# Walking the Interface: A Five-Helix Minibinder on a Staphylococcal SWIM-Type Domain Protein

The target is a SWIM-type domain-containing protein from Staphylococcus, possibly one domain of it. The binder is a 92-residue minibinder.

Target sequence: MGLLDIASIRSIERGFNYYQSECVINLKSFSETQHEAEVKGSGNKVYRCYIDMEHPRKSICNCPHADGRRVICKHMIALLFTASPEAANKHIMMLNEVEEDYQLRRNMWIDSLKEMINDMSEEELRDAYLNMLIEHGEMAELFGLDEEEEMFEDEFY

Starting binder sequence: MEEFERERRERMELLERAFEEFRRRGMEEEFRELMREVMRNSDLNFLVMEAMDGLGDFEEFLDFLEDAIEVLKEEGAGNIRQYPLLVHRYIR

Co-folded model of the target and the binder:
Amino acid sequence: MGLLDIASIRSIERGFNYYQSECVINLKSFSETQHEAEVKGSGNKVYRCYIDMEHPRKSICNCPHADGRRVICKHMIALLFTASPEAANKHIMMLNEVEEDYQLRRNMWIDSLKEMINDMSEEELRDAYLNMLIEHGEMAELFGLDEEEEMFEDEFY
Amino acid sequence: MEEFERERRERMELLERAFEEFRRRGMEEEFRELMREVMRNSDLNFLVMEAMDGLGDFEEFLDFLEDAIEVLKEEGAGNIRQYPLLVHRYIR
């Protein structure tokens, strides 16, 4: 399991943005899998960061998020992408594939709904719509959702 | 038609179980905010539905929801692009 398998989605996205913004400086590589660097953070802060790509849990960063905690922070991820152009390219390709696959799956789902609707009689459509409205209202009540305030706010957009 | 309605009931039951668990953990308001966005955003609705259908383990589904809550808190509802990546990580 690598750094990208352990890190949260938030850390991966933010780390990739840091990589693209060239926030990683003074890269030092001890091997193909062990690297250290300084990573520019919020304000004028700079954090010291070390990653081990073969043993991700040995990775260290002195930022407030990772220091004293068992997490893979965005600075470690930024260092990973900076030290490994292959990892960065694989990540870009994966993002494109995920987006394309998502759009395909969503469109297929929509098409299946259209097929179901086309097979329904007028009476079946009316009943299904009524049941959907009831269930929507029951969900809103169960979870304490504020439907009235939300509806007025949306009307102005 | 009968299978469609059964699947909807099963999803609703799963959400009720999840709500009870988040309430017990003191995360009731976070869950409500996520559900509010699920009801208003068809992309998020679809992705949560895929998680409900694709994850066989309740604890894994709770972990997915916690990650989704965290995305919502940090990025807001307008950054829906992160949710497909989240589903990909849990389900593929």
């Amino acid at each position: 399991m690598g750094l990208l398998d352990i890190a949260s989605i938030r850390s991966i996205e933010r780390g990739f943005n840091y990589y693209q913004s060239e926030c990683v400086i003074n890269l030092k590589s001890f091997s193909e899998t062990q690297h250290e660097a300084e990573v520019k953070g919020s304000g004028n802060k700079v954090y010291r960061c070390y990653i081990d790509m073969e043993h991700p849990r040995k990775s260290i960063c002195n930022c407030p998020h990772a220091d004293g905690r068992r997490v893979i922070c965005k600075h470690m991820i930024a260092l990973l992408f900076t030290a490994s152009p292959e990892a960065a390219n694989k990540h870009i390709m994966m993002l494109n594939e995920v987006e394309e696959d998502y759009q395909l799956r969503r469109n297929m789902w929509i098409d299946s709904l259209k097929e179901m609707i086309n097979d329904m009689s007028e009476e079946e459509l009316r009943d299904a719509y009524l049941n959907m409205l009831i269930e929507h209202g029951e969900m809103a009540e169960l979870f304490g959702l504020d439907e009235e305030e939300e509806m007025f706010e949306d009307e102005f957009y | 038609m009968e299978e469609f309605e059964r699947e909807r009931r099963e999803r609703m039951e799963l959400l009720e179980r999840a709500f009870e668990e988040f309430r017990r953990r003191g995360m009731e308001e976070e869950f409500r905010e996520l559900m509010r966005e699920v009801m208003r955003n068809s992309d998020l609705n679809f992705l949560v539905m895929e998680a409900m259908d694709g994850l066989g383990d309740f604890e894994e589904f709770l972990d997915f929801l916690e990650d989704a809550i965290e995305v919502l808190k940090e990025e807001g509802a307008g950054n829906i692009r992160q949710y497909p990546l989240l589903v990909h990580r849990y389900i593929r």

## The site and the binder

The target's site is mostly helical. One end offers Met139, Leu142 and Phe143, with Leu145 in the loop beyond. The middle offers Tyr102 and Trp109 among the basic residues Arg105 and Arg106. The other end mixes Ile9 with charged Arg10, Glu13 and Arg14.

The binder is a bundle of five helices. Helices 1 and 2 face the Phe143 end, helix 3 faces Tyr102 and Trp109, and helices 4 and 5 face the Ile9 end.

Every structure and every effect on binding described here is a structure-prediction model's presumably reasonable guess; nothing was measured. Each trial alters the parent sequence, meaning the best design so far.

## Helices 1 and 2 at the Phe143 end

Trial 1 makes three changes: L15N in helix 1, E75D in helix 4 and P84V in helix 5. For this variant, we'd expect binding to be stronger than the parent sequence's, so all three are carried forward. The binder's Leu15 only grazes target Met139 and Phe143, and Asn15 touches nothing steadily. Glu75 sits near target Arg14, while Asp75 forms a salt bridge with it. Pro84 packs against target Tyr102; Val84 does not. The pose also shifts, and binder Arg36 gains a hydrogen bond to the backbone of Phe143. The new pairing of opposite charges at Arg14 may help, but the three changes can't be separated.

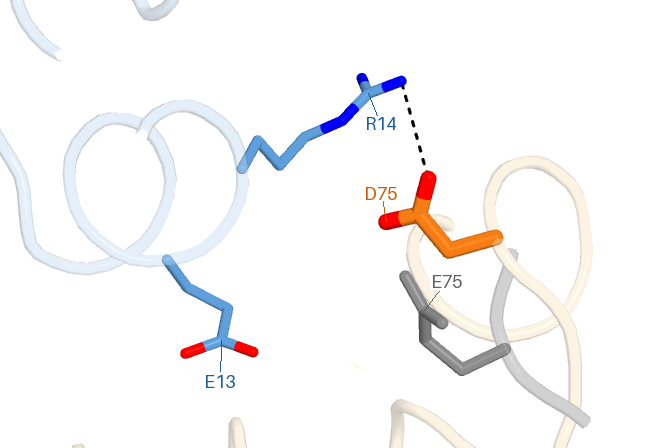
Close-up of E75D, with the old side chain in gray, the new one in orange, and target residues Glu13 and Arg14 in blue. The close-ups each come from a single predicted structure, whose polar contacts are dashed; the text follows the consensus of the predictions, so the two can differ.

Trial 2 changes one helix 1 residue, F19R. In simulations of the complex, the variant is predicted to bind less favorably than the parent sequence, which stays in place. Both Phe19 and Arg19 pack against target Leu142, so the direct contact survives. Nearby, however, binder Met39 loses target Ala140 and Arg40 loses Leu145. A likely reason is that a charged side chain suits this nonpolar patch less well than an aromatic one.

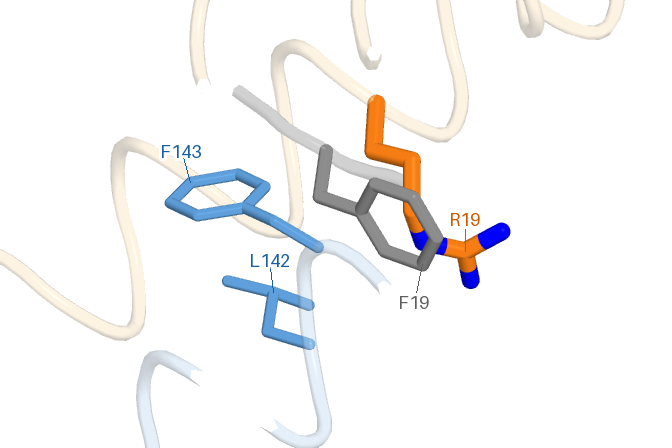
Close-up of F19R beside target residues Leu142 and Phe143.

Trial 3 combines R32V and R36V in helix 2 with Y90V in helix 5. Predicted binding after these changes is far weaker, and the parent sequence is kept. In the parent, Arg32 hydrogen-bonds to the backbone of target Leu142 and packs on Phe143. Arg36 hydrogen-bonds to the backbone of Phe143 and packs along Phe143, Gly144 and Leu145. Tyr90 rests on Ile9. The model finds no reliable placement for the variant, so its new contacts can't be read. Valine's side chain cannot hydrogen-bond, which may explain part of the loss, though the trial doesn't isolate any one change.

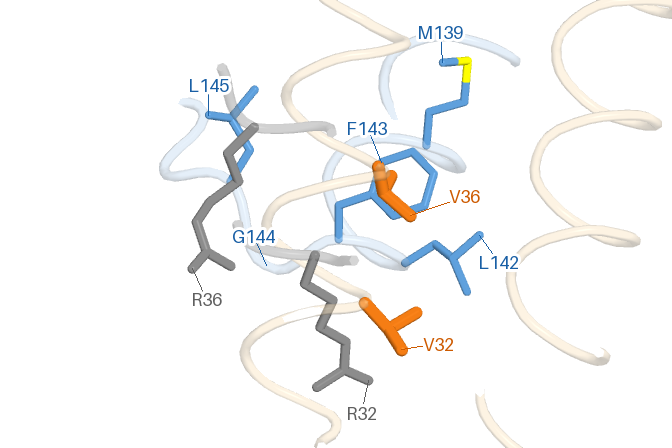
Close-up of R32V and R36V, with the variant laid onto the earlier design's pose, near target residues Met139, Leu142, Phe143, Gly144 and Leu145.

## Helix 4 and the C-terminal end

Trial 4 makes four changes: E2R and M12R in helix 1, D43E in helix 3 and D75E in helix 4. Set against the parent sequence, the predicted advantage in binding goes to the variant, which becomes the new parent. Arg2, like Glu2, touches nothing steadily. Met12 packs on target Glu135; Arg12 forms a salt bridge with Glu138 and packs on Met139. Asp43 has a hydrogen bond to Tyr102 and a salt bridge with Arg106, whereas Glu43 only packs on those two residues. Glu75 reaches both Arg10 and Arg14 with salt bridges and hydrogen-bonds to Asn17, despite lying close to the like-charged Glu13. The added charge pairs at positions 12 and 75 plausibly contribute, but the credit can't be divided.

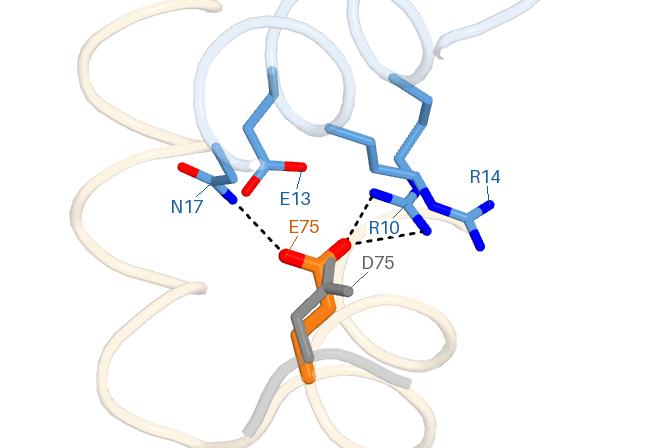
Close-up of D75E with target residues Arg10, Glu13, Arg14 and Asn17.

Trial 5 tests R92D in the binder's C-terminal tail. The variant's predicted affinity, set against the parent sequence's, comes out about even, and the parent stays. Arg92 forms a salt bridge with target Asp101 but also sits near Arg105, which carries the same charge. Asp92 has no steady contact. Perhaps the attraction and repulsion at Arg92 roughly cancel, so little is lost with them.

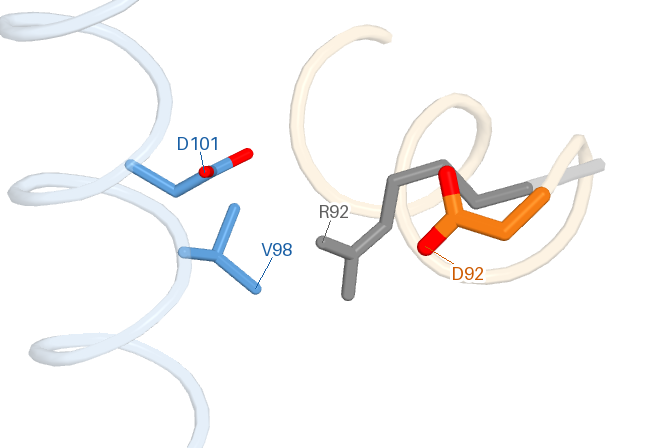
Close-up of R92D with target residues Val98 and Asp101.

Trial 6 makes a single change in helix 4, V71Y. For the V71Y variant, we'd expect binding to be stronger than the parent sequence's, and the change is carried forward. Val71 packs on target Arg10. Tyr71 turns to Glu13 instead, packing on it and forming a hydrogen bond. Binder Asp67 picks up a salt bridge with Arg10, while Glu75 gives up its own bridge to Arg10. The likely gain is that tyrosine offers a polar group as well as an aromatic surface, where valine has only a small nonpolar one.

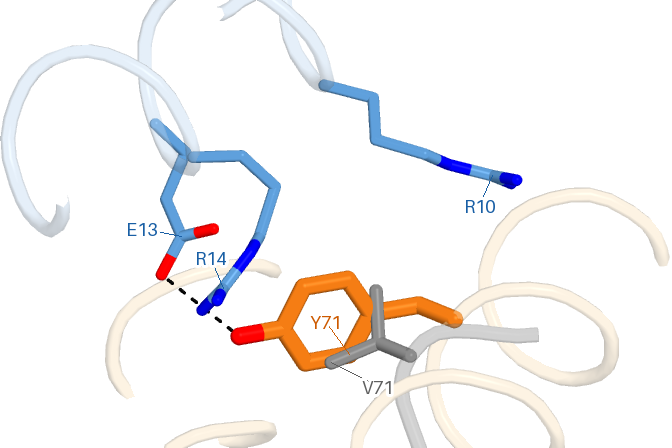
Close-up of V71Y with target residues Arg10, Glu13 and Arg14.

Trial 7 changes R6E in helix 1, E59D in helix 4 and I91K in helix 5. In simulations of the complex, this variant is predicted to bind about as favorably as the parent sequence, which is retained. None of the three original residues has a steady contact with the target. Glu6 and Asp59 make none either, and Lys91 only comes near Ile9. The simplest inference is that side chains away from the interface have little to change.

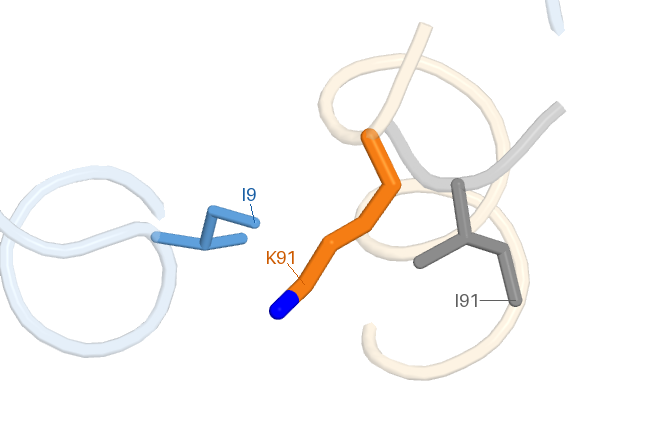
Close-up of I91K near target residue Ile9.

## Positions 15, 90 and 43

Trial 8 places an aromatic residue in helix 1 with N15F. Binding after N15F is predicted to be weaker, so Asn15 stays. Asn15 makes no steady contact, and Phe15 manages only a glancing approach to target Met139 and Phe143. Meanwhile binder Arg36 loses its hydrogen bond to the backbone of Phe143 and its packing on Phe143 and Gly144. The bulk of phenylalanine may disturb this neighborhood without earning a firm contact of its own.

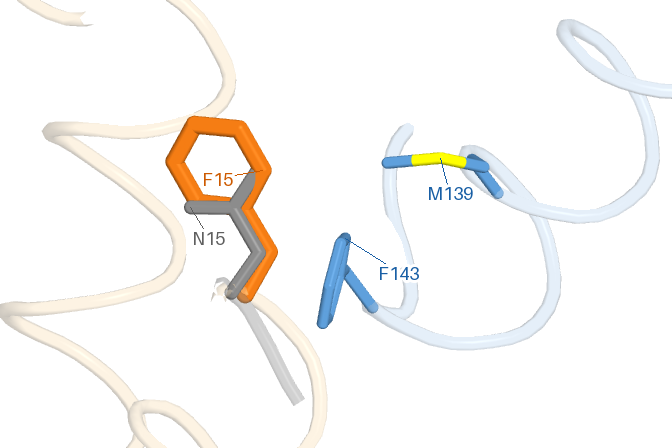
Close-up of N15F with target residues Met139 and Phe143.

Trial 9 takes Y90V in helix 5 by itself. Between this variant and the parent sequence, predicted binding is roughly a tie, and the parent is unchanged. Tyr90 and Val90 both pack on target Ile9. A nonpolar surface of either size seems to be enough here, which makes Y90V an unlikely main cause of the collapse in trial 3, although the parent was different then.

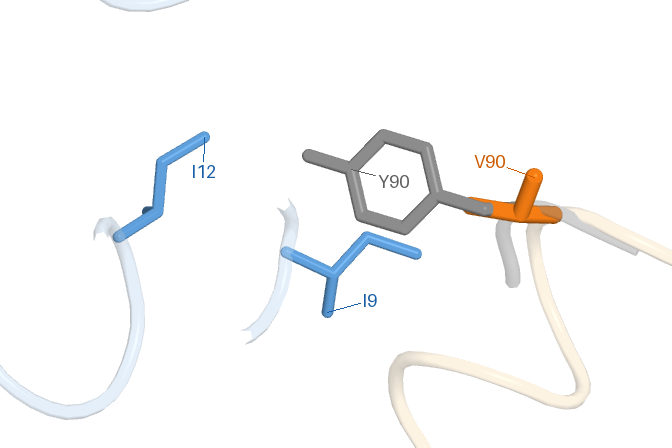
Close-up of Y90V with target residues Ile9 and Ile12.

Trial 10 combines F19R in helix 1, E43D in helix 3 and Y71V in helix 4. The variant's predicted affinity falls far behind the parent sequence's, and none of the changes is kept. Arg19 holds Leu142 but loses the packing that Phe19 had on Phe143. Val71 returns to Arg10 and gives up Tyr71's contacts with Glu13. Asp43 looks well placed: it keeps the hydrogen bond and packing on Tyr102 and adds a salt bridge with Arg106. The contacts therefore point toward positions 19 and 71, in line with their single-change trials, but don't prove that position 43 is blameless.

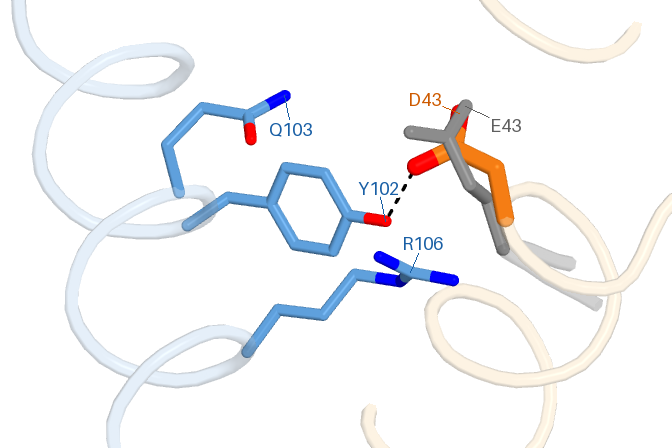
Close-up of E43D with target residues Tyr102, Gln103 and Arg106.

## Met39 and the edges of the bundle

Trial 11 makes four changes: M39F in helix 2, M49V in helix 3, E75Y in helix 4 and Y90M in helix 5. For this variant, we'd expect binding to be much weaker than the parent sequence's, which is kept. Met39 packs on target His136, Met139, Ala140 and Leu145, while Phe39 keeps only Met139 and Leu145. Val49 loses Met49's contact with Trp109, and Met90 loses Tyr90's contact with Ile9. Tyr75 merely lies near Arg10 and Arg14; being uncharged, it can't replace Glu75's salt bridge with Arg14. The pose shifts too, so the damage can't be assigned to one position.

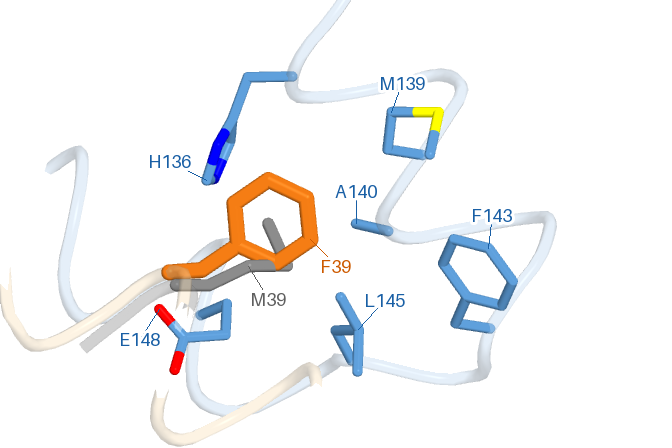
Close-up of M39F with target residues His136, Met139, Ala140, Phe143, Leu145 and Glu148.

Trial 12 reverses a charge in helix 1 with E5R. In simulations of the complex, the variant is predicted to bind about as favorably as the parent sequence, and the parent stays. Glu5 has no steady contact, whereas Arg5 forms a salt bridge with target Asp127. The contacts don't explain why this extra charge pair brings no predicted gain.

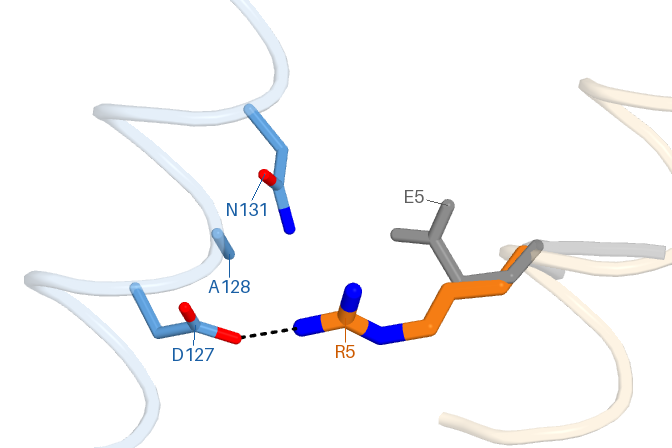
Close-up of E5R with target residues Asp127, Ala128 and Asn131.

Trial 13 changes M39S in helix 2, E43V in helix 3 and Y83S in helix 5. Predicted binding after the three changes is far weaker, and all are dropped. Ser39 loses every contact Met39 had, and Ser83 loses Tyr83's packing on Ile9, Arg10 and Glu13. Val43 still packs on Tyr102 but lacks Glu43's hydrogen bond. Serine is probably too small to fill either place, though the trial doesn't separate the changes.

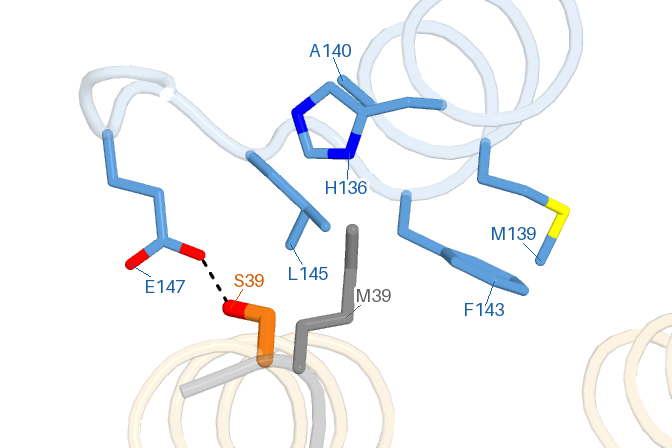
Close-up of M39S with target residues His136, Met139, Ala140, Phe143, Leu145 and Glu147.

Trial 14 removes a charge in helix 4 with E70Q. Predicted binding is close to a tie with the parent sequence, which is kept. Glu70 and Gln70 both lie near target Arg10 without a firm contact. The lost charge may matter little because Asp67 and Glu74 already pair with Arg10.

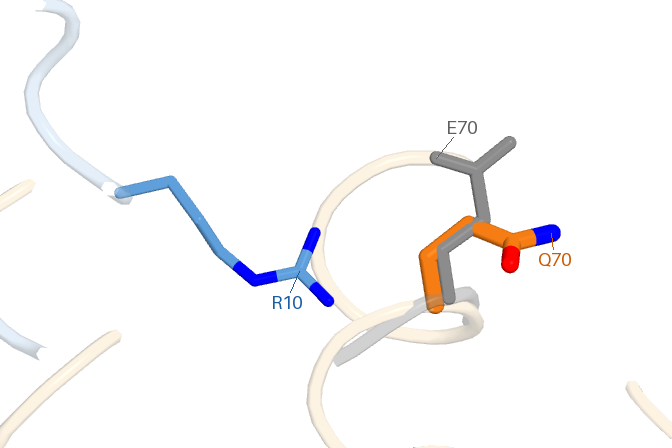
Close-up of E70Q with target residue Arg10.

## Phe46 and the face of helix 5

Trial 15 combines F46I in helix 3 with R81N and L86H in helix 5. The variant's predicted affinity comes out far behind the parent sequence's, so the parent stays. Phe46 packs across target Tyr102, Arg105, Arg106 and Trp109, but Ile46 keeps only Trp109. Asn81 loses Arg81's salt bridge with Glu99. His86 leaves the Ile9, Glu13 and Met94 surface that Leu86 covers and ends up near Arg105. The pose shifts as well. Losing a broad aromatic surface at position 46 is a plausible contributor, but not an isolated one.

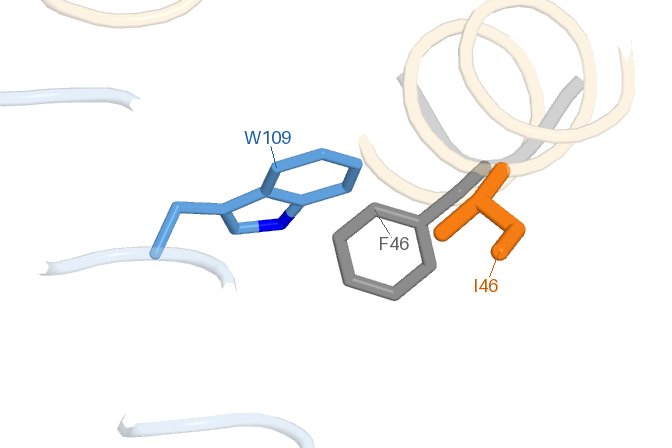
Close-up of F46I, with the old binder laid onto the new pose, beside target residue Trp109.

Trial 16 returns to the tail with R92Q. For the R92Q variant, we'd expect binding to be about on par with the parent sequence's, and Arg92 is retained. In this parent, Arg92 has only the like-charged Arg105 nearby, and Gln92 has no steady contact. Removing that repulsion brings no clear gain, perhaps because this end contributes little.

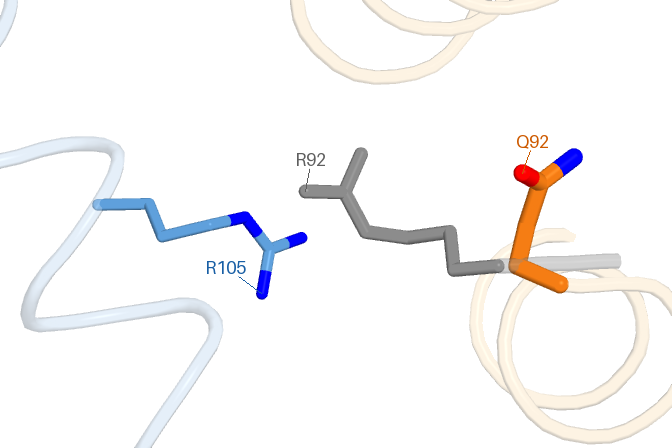
Close-up of R92Q with target residue Arg105.

Trial 17 lengthens a helix 5 side chain with V87M. In simulations of the complex, the variant is predicted to bind about as favorably as the parent sequence, which remains. Val87 and Met87 alike only skim target Ile9. The extra length seems to find no new surface.

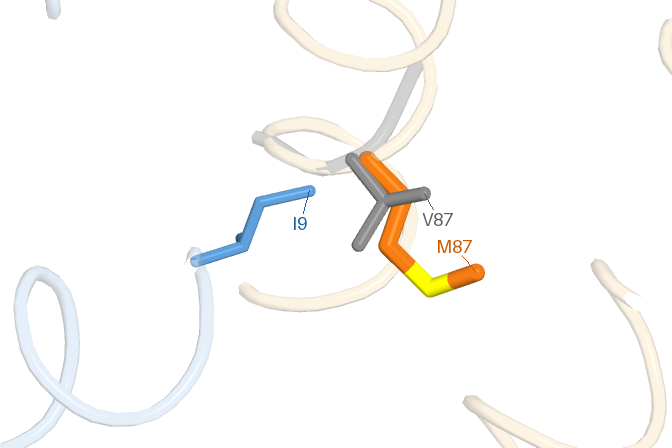
Close-up of V87M with target residue Ile9.

Trial 18 makes four changes: M1F at the N-terminus, F4V in helix 1, R32Y in helix 2 and L86F in helix 5. Binding after these changes is predicted to be weaker, and the parent sequence is kept. Phe1 holds target Met120 just as Met1 does. Val4 keeps Met116 but loses Leu113. Tyr32 still packs on Phe143 but lacks Arg32's hydrogen bond to the backbone of Leu142. Phe86 spreads further than Leu86, adding Ile12, His91 and Leu95, while Phe19 loses both Leu142 and Phe143. The larger aromatic at position 86 evidently doesn't make up for the rest, though no single change can be blamed.

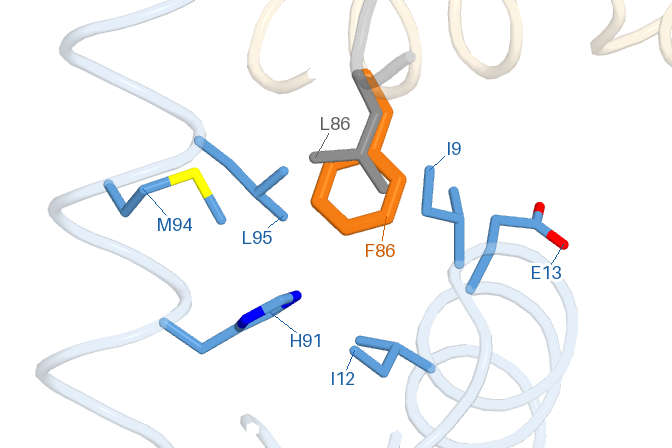
Close-up of L86F with target residues Ile9, Ile12, Glu13, His91, Met94 and Leu95.

## The final design and what this target wants

The best design overall is the one from trial 6. It is predicted to bind far better than the starting design, with a confidently modelled interface.

Final binder sequence: MREFERERRERRELNERAFEEFRRRGMEEEFRELMREVMRNSELNFLVMEAMDGLGDFEEFLDFLEDAIEYLKEEGAGNIRQYVLLVHRYIR

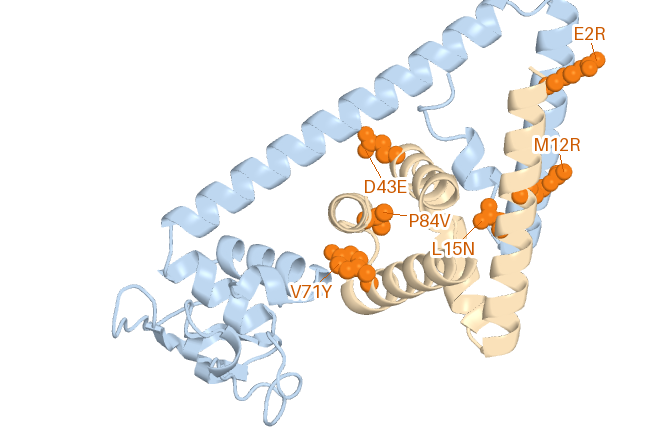
The whole final complex, with the target in pale blue, the binder in pale orange, and the side chains that differ from the start as orange spheres.

At the Phe143 end, the predictions favor an aromatic residue at position 19: arginine is worse there alone and appears again in a far weaker combination. Position 15 favors small, polar asparagine over bulky phenylalanine. Arg32 and Arg36 supply hydrogen bonds to the target's backbone, and changes that remove them accompany losses, always in combination. Met39 suits its largely nonpolar surroundings, and both phenylalanine and serine there appear only in much weaker variants.

In the middle, Phe46 covers Tyr102, Trp109 and the two arginines, and keeping it looks wise, though it was tested only in company. Position 43 is undecided between aspartate and glutamate, since neither was tested alone.

At the Ile9 end, tyrosine at position 71 has the clearest support, from a single change that reaches Glu13. An acidic residue at 75 suits Arg14. Tyr83 and Leu86 cover Ile9 and Glu13 and are best left in place, with the caution that their changes came in groups. Position 90 tolerates tyrosine or valine.

What to avoid, on these predictions, is charge at position 19 against the Leu142 and Phe143 patch, and small side chains where broad packing is needed. Positions 5, 70, 87 and 92 appear tolerant, so changes there promise little; a new salt bridge at the edge, as with E5R, is no guarantee of stronger predicted binding.